The target is LptC, the periplasmic protein of the LPS export ABC transporter, from Ignavibacteriota; the sequence may represent one domain of it.

Target sequence: MTKKSIALFLPLLIFIACASKDEKLLNYKTYVQKISNTVKYEDGFNTIKVIKEKRSIFRSYFLEDELVFINEDLSIGNWGTSANSYFYKNNELIYYTENGIYRIIDSTNKINKFQIRGSIYFDGNEILEAERTKSYGTIEYTQDDVKGIIEHSILLRELARKNKPRN

Starting minibinder: GESFADAFSRKRKAVKASGRSQVTDEEVIEIIESNPEIAAEVEKILKKEGMTLEEFARGQRKNYELEFN

This is the structural model for those sequences.
């Protein structure tokens, strides 16, 4: 075993780590498509949660007593709405999407609108893949955004379990 | 006169220069209450939408942070 052999191991270890992350991402994309094709609207149930001016109306879907999908209509008073989706596997958020429209007062004192669209594949609390756009430009998710998304997904999960109908 | 958007933008720039990351909800309320023209425009919105000043300030602050991101 020479110095050349050690140098070869370092690049190989980096390549193996990248392939493992890509494999997990592909598995999650396949799972998300499977869930999307399996859940039926009539098998879900609605829950409403209001905290101050924030109103969440969401529909929860279980397969074999496991929460797999939530579709949410979220509003923040009259200043924003967002259609969000949450996919869960083994009790953890693995995929999130958002499509929201928000209002601001512009420099002429008129109400203007902008759109936020985005998606995140998660590995625990970390991003596997994400994209986010504001109307026509690319923006990023901050650590605070990610933390907030995960915390909200846990709240919805616990409410879904509490409100799950009996047969 | 100065718009709410311009006053907020000016405040945000000053806050960033001082080393803070965001304007507070209370600072937004101060912007509104310290300028009679801005206060008048906001009051019309509060009545039309049936919301409190705190709800308005919180919503606008959050949405401007998304806009400036």
């Amino acid at each position: 075993m020479t110095k050349k052999s050690i140098a070869l191991f370092l690049p190989l270890l980096i390549f193996i780590a990248c392939a493992s992350k890509d494999e997990k991402l592909l598995n999650y994309k396949t799972y998300v498509q499977k869930i999307s094709n399996t859940v039926k609207y009539e098998d879900g149930f609605n829950t409403i949660k209001v905290i101050k001016e924030k109103r969440s109306i969401f529909r929860s879907y279980f397969l074999e007593d496991e929460l797999v999908f939530i579709n949410e209509d979220l509003s923040i008073g009259n200043w924003g709405t967002s259609a969000n989706s949450y996919f869960y596997k083994n009790n953890e958020l693995i995929y999130y999407t958002e499509n929201g429209i928000y209002r601001i007062i512009d420099s002429t004192n008129k109400i203007n609108k902008f759109q936020i669209r985005g998606s995140i594949y998660f590995d625990g609390n970390e991003i596997l893949e994400a994209e986010r756009t504001k109307s026509y430009g690319t923006i990023e998710y901050t650590q605070d955004d990610v933390k907030g998304i995960i915390e909200h997904s846990i709240l919805l999960r616990e409410l879904a379990r509490k409100n799950k109908p009996r047969n | 006169g100065e718009s709410f958007a311009d006053a907020f933008s000016r405040k945000r720039k000053a806050v960033k220069a001082s080393g803070r990351s965001q304007v507070t909800d209370e600072e937004v309320i101060e912007i509104i209450e310290s300028n009679p023209e801005i206060a008048a425009e906001v009051e019309k919105i509060l009545k039309k939408e049936g919301m409190t000043l705190e709800e308005f300030a919180r919503g606008q602050r959050k949405n401007y942070e998304l806009e400036f991101n």

All structures were computed rather than measured, as was every judgment that a change strengthened, weakened or maintained binding.

## Variant 1: F4Y/F56M/L66A

F4Y/F56M/L66A was predicted to be strongly unfavorable for binding. In the starting design, which served as the reference, binder F4 grazed target I105 and N109, F56 lay against target W79 and I105, and L66 against target Y102 and F114. The variant could not be placed reliably on the target. Alanine probably left those last two rings uncovered, but no single change could be blamed.

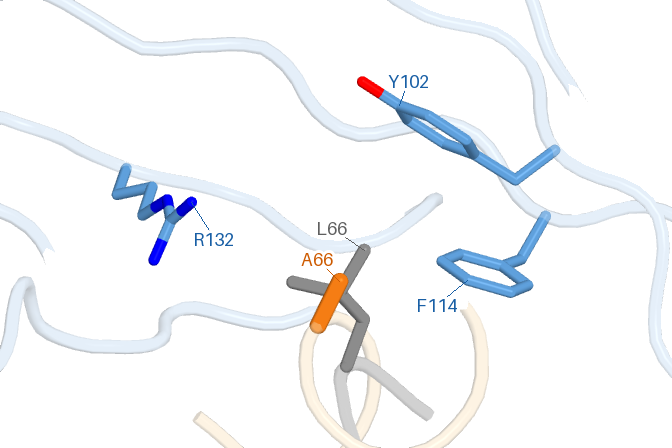
L66A near target Y102, F114 and R132, with the old side chain gray, the new one orange and target residues blue. The close-ups each come from a single predicted structure, whose polar contacts are dashed; some don't hold up in repeat predictions, and the text doesn't count them.

## Variant 2: Q60W

With Q60W in place, the binder was expected to bind better. Like glutamine, tryptophan touched target W79 and I104 and hydrogen-bonded to the I105 backbone, though a bond to the R103 backbone was lost. A larger nonpolar surface probably suited this hydrophobic patch, although contacts also shifted elsewhere. The variant became the reference.

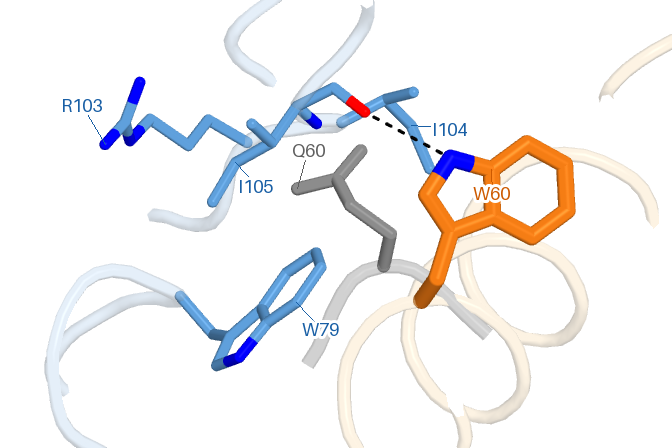
Q60W with target W79, R103, I104 and I105.

## Variant 3: N63A/Y64Q

For N63A/Y64Q, the computed call was much worse, and no dependable complex emerged. Binder N63 had hydrogen-bonded to the backbone of target W79 and R103 while touching W79, Y102 and F114; binder Y64 had only brushed target I104. Alanine has no side-chain hydrogen bonds to offer, a plausible cause, though the two changes were not separated.

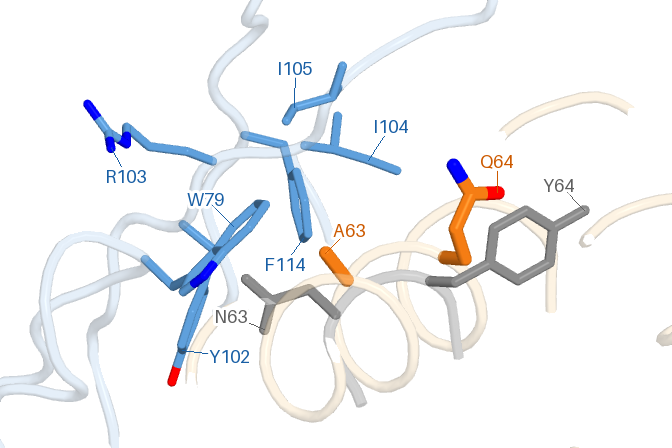
N63A/Y64Q with target W79, Y102, R103, I104, I105 and F114.

## Variant 4: E49D/W60M/E67Y

E49D/W60M/E67Y appeared to improve binding in the model. The shorter D49 barely reached target N78, giving up glutamate's hydrogen bonds there and its salt bridge to target R103. M60 lost the backbone bond to target I105 but nestled against W79, I104 and I105. Y67 added target I104 to the existing F114 contact and kept its backbone bond to K134. Better hydrophobic coverage may have outweighed the polar losses. All three changes were carried forward.

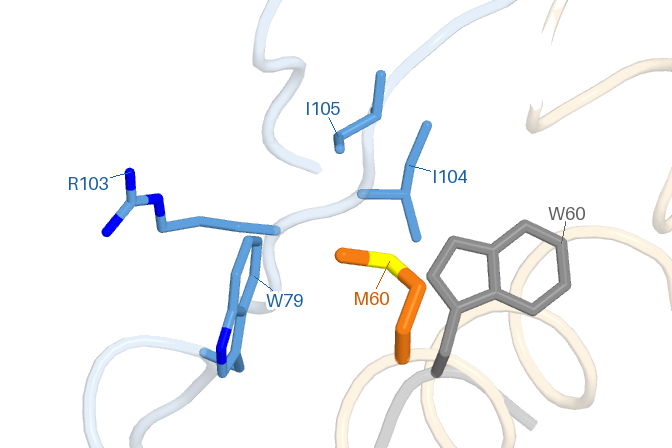
W60M with target W79, R103, I104 and I105.

## Variant 5: A5T/N63G

A5T/N63G brought a steep decline in predicted affinity from the reference. Binder A5 had rested on target D106, and N63 had bonded to the target backbone at W79 and R103. No trustworthy binding mode remained. Glycine removes the amide and tends to destabilize helices, so suspicion again fell on position 63, without excluding A5T.

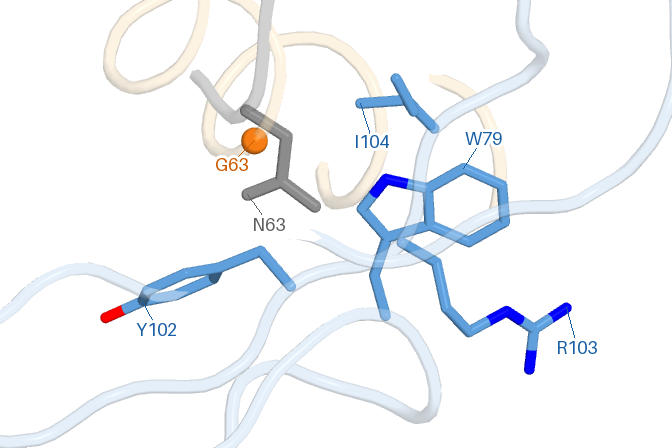
N63G with target W79, Y102, R103 and I104.

## Variant 6: G59S

Checked in silico, G59S looked like an upgrade. Glycine had made no lasting target contact, and serine only skimmed target E53 and I76, too little to explain much. Serine may have steadied the binder's fourth helix; binder D49 also gained hydrogen bonds to target N78 and W79. G59S joined the reference.

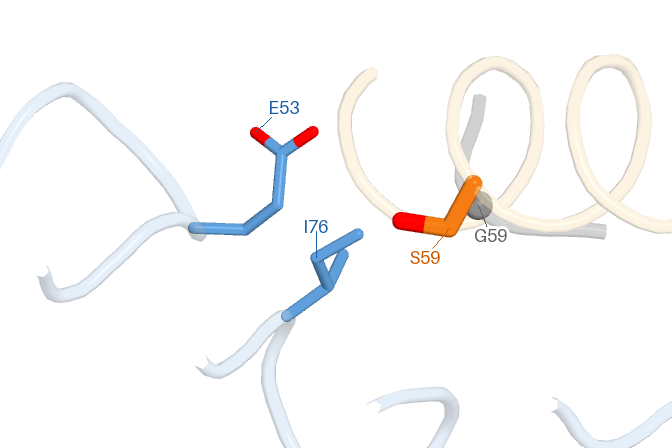
G59S with target E53 and I76.

## Variant 7: A5I/I45D/E55N

The prediction for A5I/I45D/E55N was highly unfavorable. I5 reached target S107 as well as D106, and N55 stayed against target E53, shedding a like-charge pairing and bonding to the K52 backbone. D45, however, lost isoleucine's contact with target W79. Replacing a hydrophobic group with a charge beside that ring was a likely cost, though it was not tested alone.

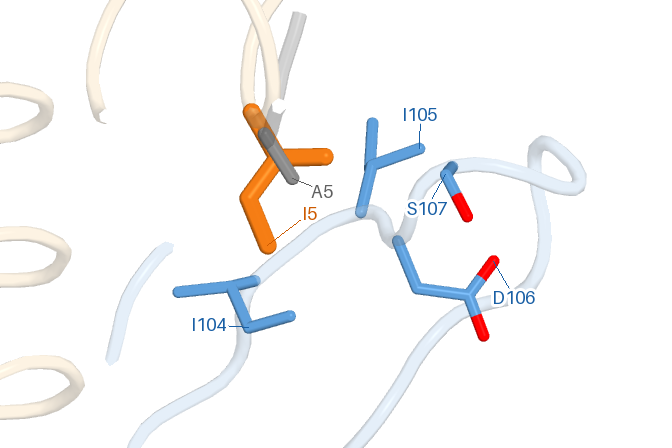
A5I with target I104, I105, D106 and S107.

## Variant 8: M60T

With M60T, the binder was predicted to bind less well. Methionine had spanned target W79, I104 and I105, whereas threonine touched only W79. The short, branched side chain apparently could not reach across the patch, and M60 stayed.

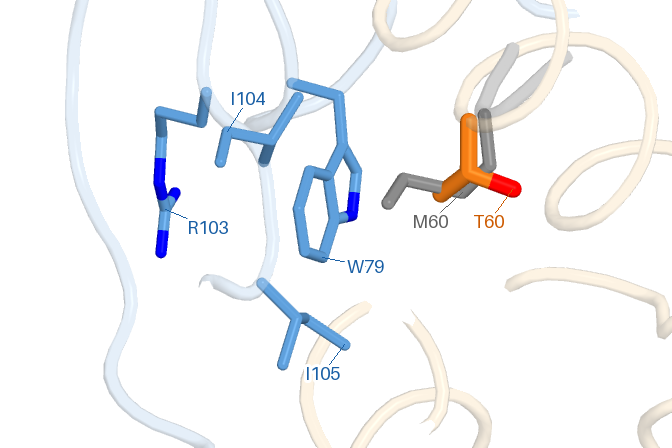
M60T with target W79, R103, I104 and I105.

## Variant 9: R58F

The computed call on R58F was no real difference. Arginine had formed a salt bridge with target E53 while sitting near the like-charged K52. Phenylalanine gave up both and leaned on target E53, K54 and I76. The gains and losses may have balanced, and the reference kept R58.

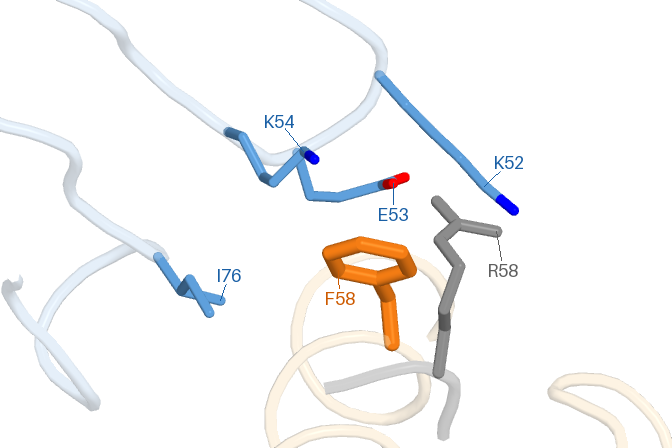
R58F with target K52, E53, K54 and I76.

## Variant 10: M51L

M51L appeared to leave modelled binding about the same. In this binder loop, methionine had lightly touched target E53 and W79, and leucine still brushed W79. A conservative swap at such a marginal contact probably had little to alter. It was not adopted.

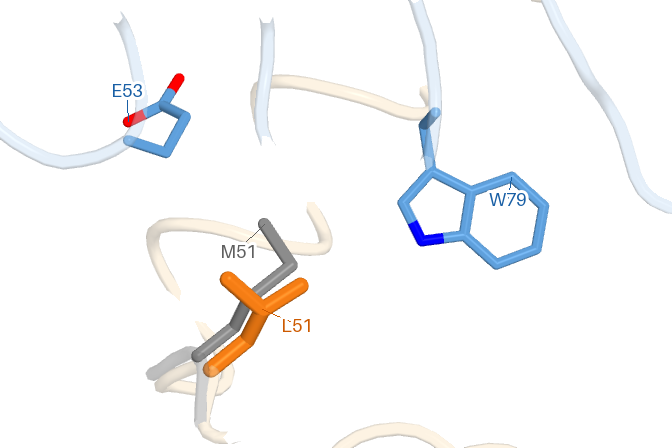
M51L with target E53 and W79.

## Variant 11: F4Y

F4Y, now alone, lowered predicted affinity relative to the reference. Phenylalanine's faint contacts with target I105 and N109 disappeared, and binder F56 lost its contact with target W79. The added hydroxyl may have disturbed the binder's own packing, since the direct contacts seemed too slight to explain the decline.

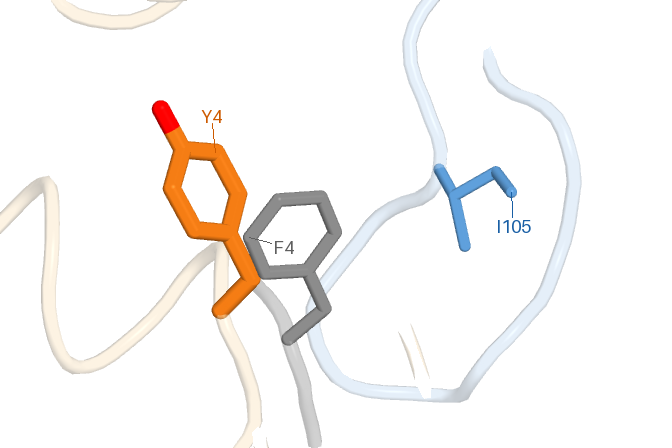
F4Y beside target I105.

## Variant 12: L66H

In silico, L66H looked like a major downgrade. Leucine had fitted against target Y102 and F114, with a backbone hydrogen bond to K134. Histidine kept F114 and reached I116 but lost the other two, while binder M60 slipped off target I104 and I105. Together with the earlier variant containing L66A, this suggested a need for a sizeable nonpolar side chain here.

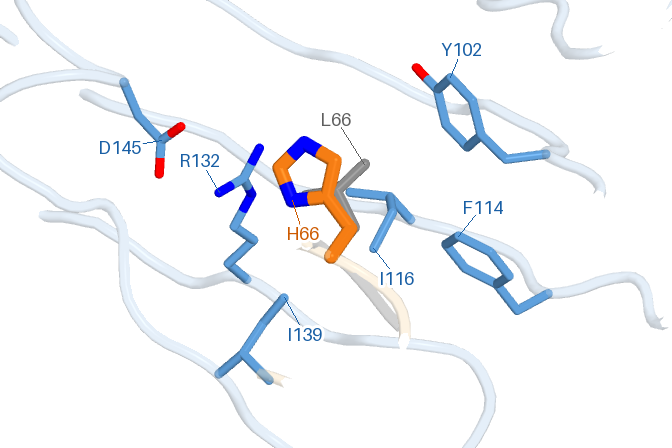
L66H with target Y102, F114, I116, R132, I139 and D145.

## Variant 13: R58M

R58M was predicted to have essentially no effect on binding. Methionine touched target E53 without arginine's salt bridge or its closeness to the positive K52. As with phenylalanine, the bridge seemed dispensable, perhaps because nearby repulsion offset it. R58 remained.

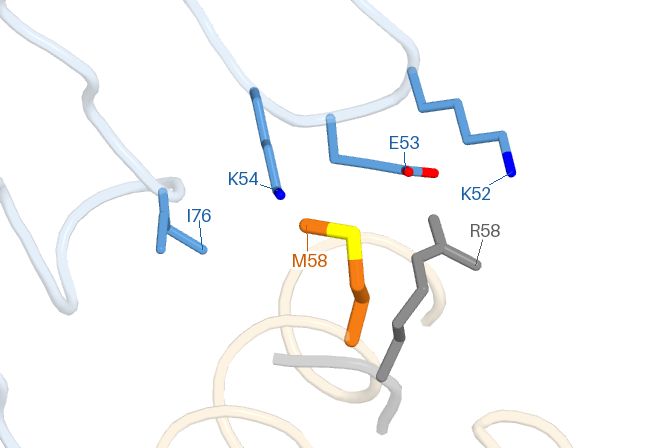
R58M with target K52, E53, K54 and I76.

## Variant 14: Y64M

With Y64M in place, the binder was expected to bind far worse. Methionine preserved the contact with target I104 but lacked tyrosine's hydrogen bond to the I105 backbone, and binder L66 lost its backbone bond to target K134. Hydrophobicity alone seemed insufficient. The ring's shape may have mattered as well as the hydroxyl, because the Q60W variant had improved despite losing the same Y64 bond.

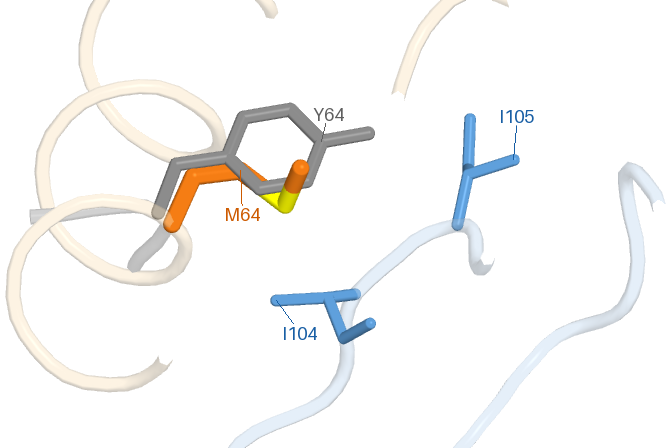
Y64M with target I104 and I105.

## Variant 15: K62Y/N69R

For K62Y/N69R, the computed call was better. Binder K62 had sat near the like-charged target K54; tyrosine removed that pairing and settled against target I76 and Y102. At the binder's C-terminus, R69 retained asparagine's contacts with target K134 and I139, adding a salt bridge to D145 and a hydrogen bond to the E140 backbone, despite approaching the positive R132. Either change could have supplied the gain, and both entered the reference.

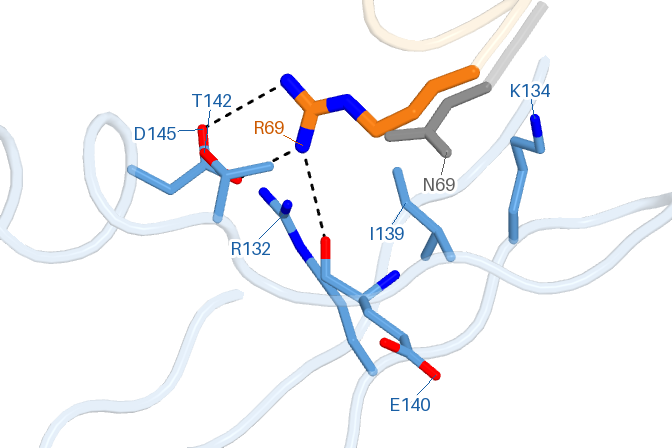
N69R with target R132, K134, I139, E140, T142 and D145.

## Variant 16: E55N/M60T

E55N/M60T appeared to impair modelled binding. Asparagine touched target E53 just as glutamate had, while threonine again kept target W79 and lost I104 and I105. Since M60T had been unfavorable alone, it probably accounted for this decline too.

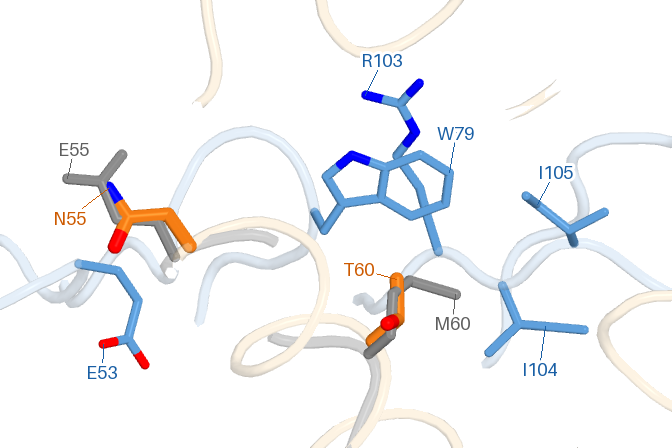
E55N/M60T with target E53, W79, R103, I104 and I105.

## Variant 17: S3Q

S3Q caused a large drop in predicted affinity from the reference. Glutamine kept serine's contact with target S107 and added N109, yet binder D49, F56 and M60 lost contacts with target N78, W79 and I104, respectively. The longer side chain may have nudged the binder out of position, gaining at the rim but losing at the center.

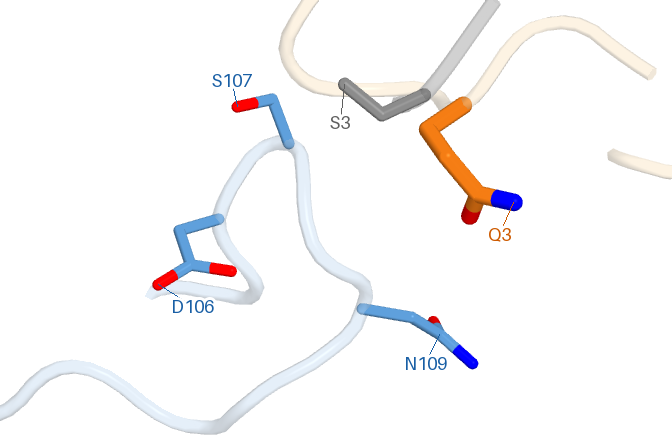
S3Q with target D106, S107 and N109.

## Variant 18: F56I/N63D

Checked computationally, F56I/N63D looked like a severe downgrade. I56 lost phenylalanine's contact with target W79. D63 still touched target Y102 but made neither backbone bond to W79 or R103. Aspartate resembles asparagine in shape, but it is charged and lacks the amide's hydrogen-bond donor. Either change could have been costly.

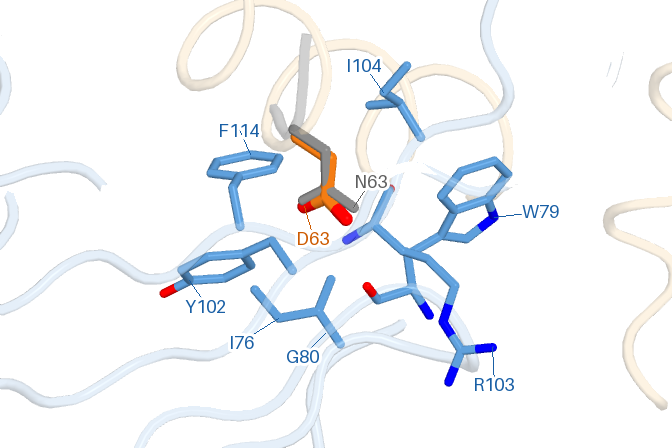
N63D with target I76, W79, G80, Y102, R103, I104 and F114.

## The resulting design

The best design was variant 15, which differed from the start by E49D/G59S/Q60M/K62Y/E67Y/N69R. It was predicted to bind far better than the starting design, with a confidently modelled interface.

Final sequence: GESFADAFSRKRKAVKASGRSQVTDEEVIEIIESNPEIAAEVEKILKKDGMTLEEFARSMRYNYELYFR

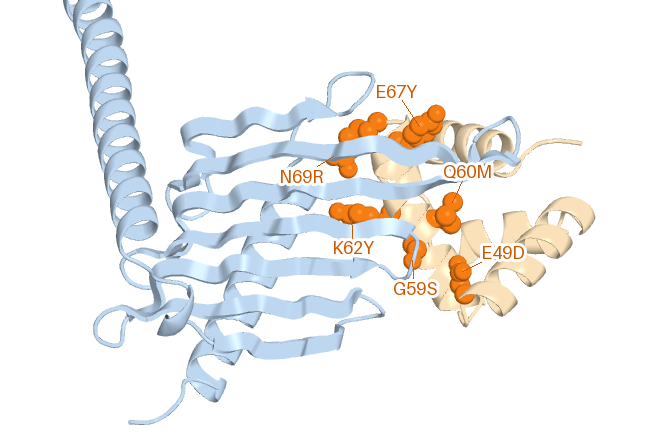
The final complex, with the target pale blue, the binder pale orange and side chains that differ from the start as orange spheres.

## What the target asks of a binder

The predictions favored a fourth helix that covered the target's hydrophobic strand residues. Binder position 60 did best with a long or bulky nonpolar side chain at target W79, I104 and I105. Position 64 favored tyrosine, against target I104 and bonded to the I105 backbone, and position 66 favored leucine, against target Y102 and F114. Every variant that replaced binder N63, whose amide bonded to the target backbone, fared much worse, although each carried a second change.

Around this core, the predictions favored serine at binder positions 3 and 59 and phenylalanine at 4. With less certainty, because they changed only in combinations, they supported hydrophobic I45 and F56 and polar D49 around target W79, tyrosines at 62 and 67 on the hydrophobic surface, and R69 near target D145. Binder positions 51 and 58 tolerated the nonpolar replacements tried.

The predictions argued against a short side chain at binder position 60, histidine at 66, and removal of the tyrosine at 64 or the amide at 63. They also disfavored the larger residues tried at 3 and 4, where a change at the edge came with lost contacts in the core.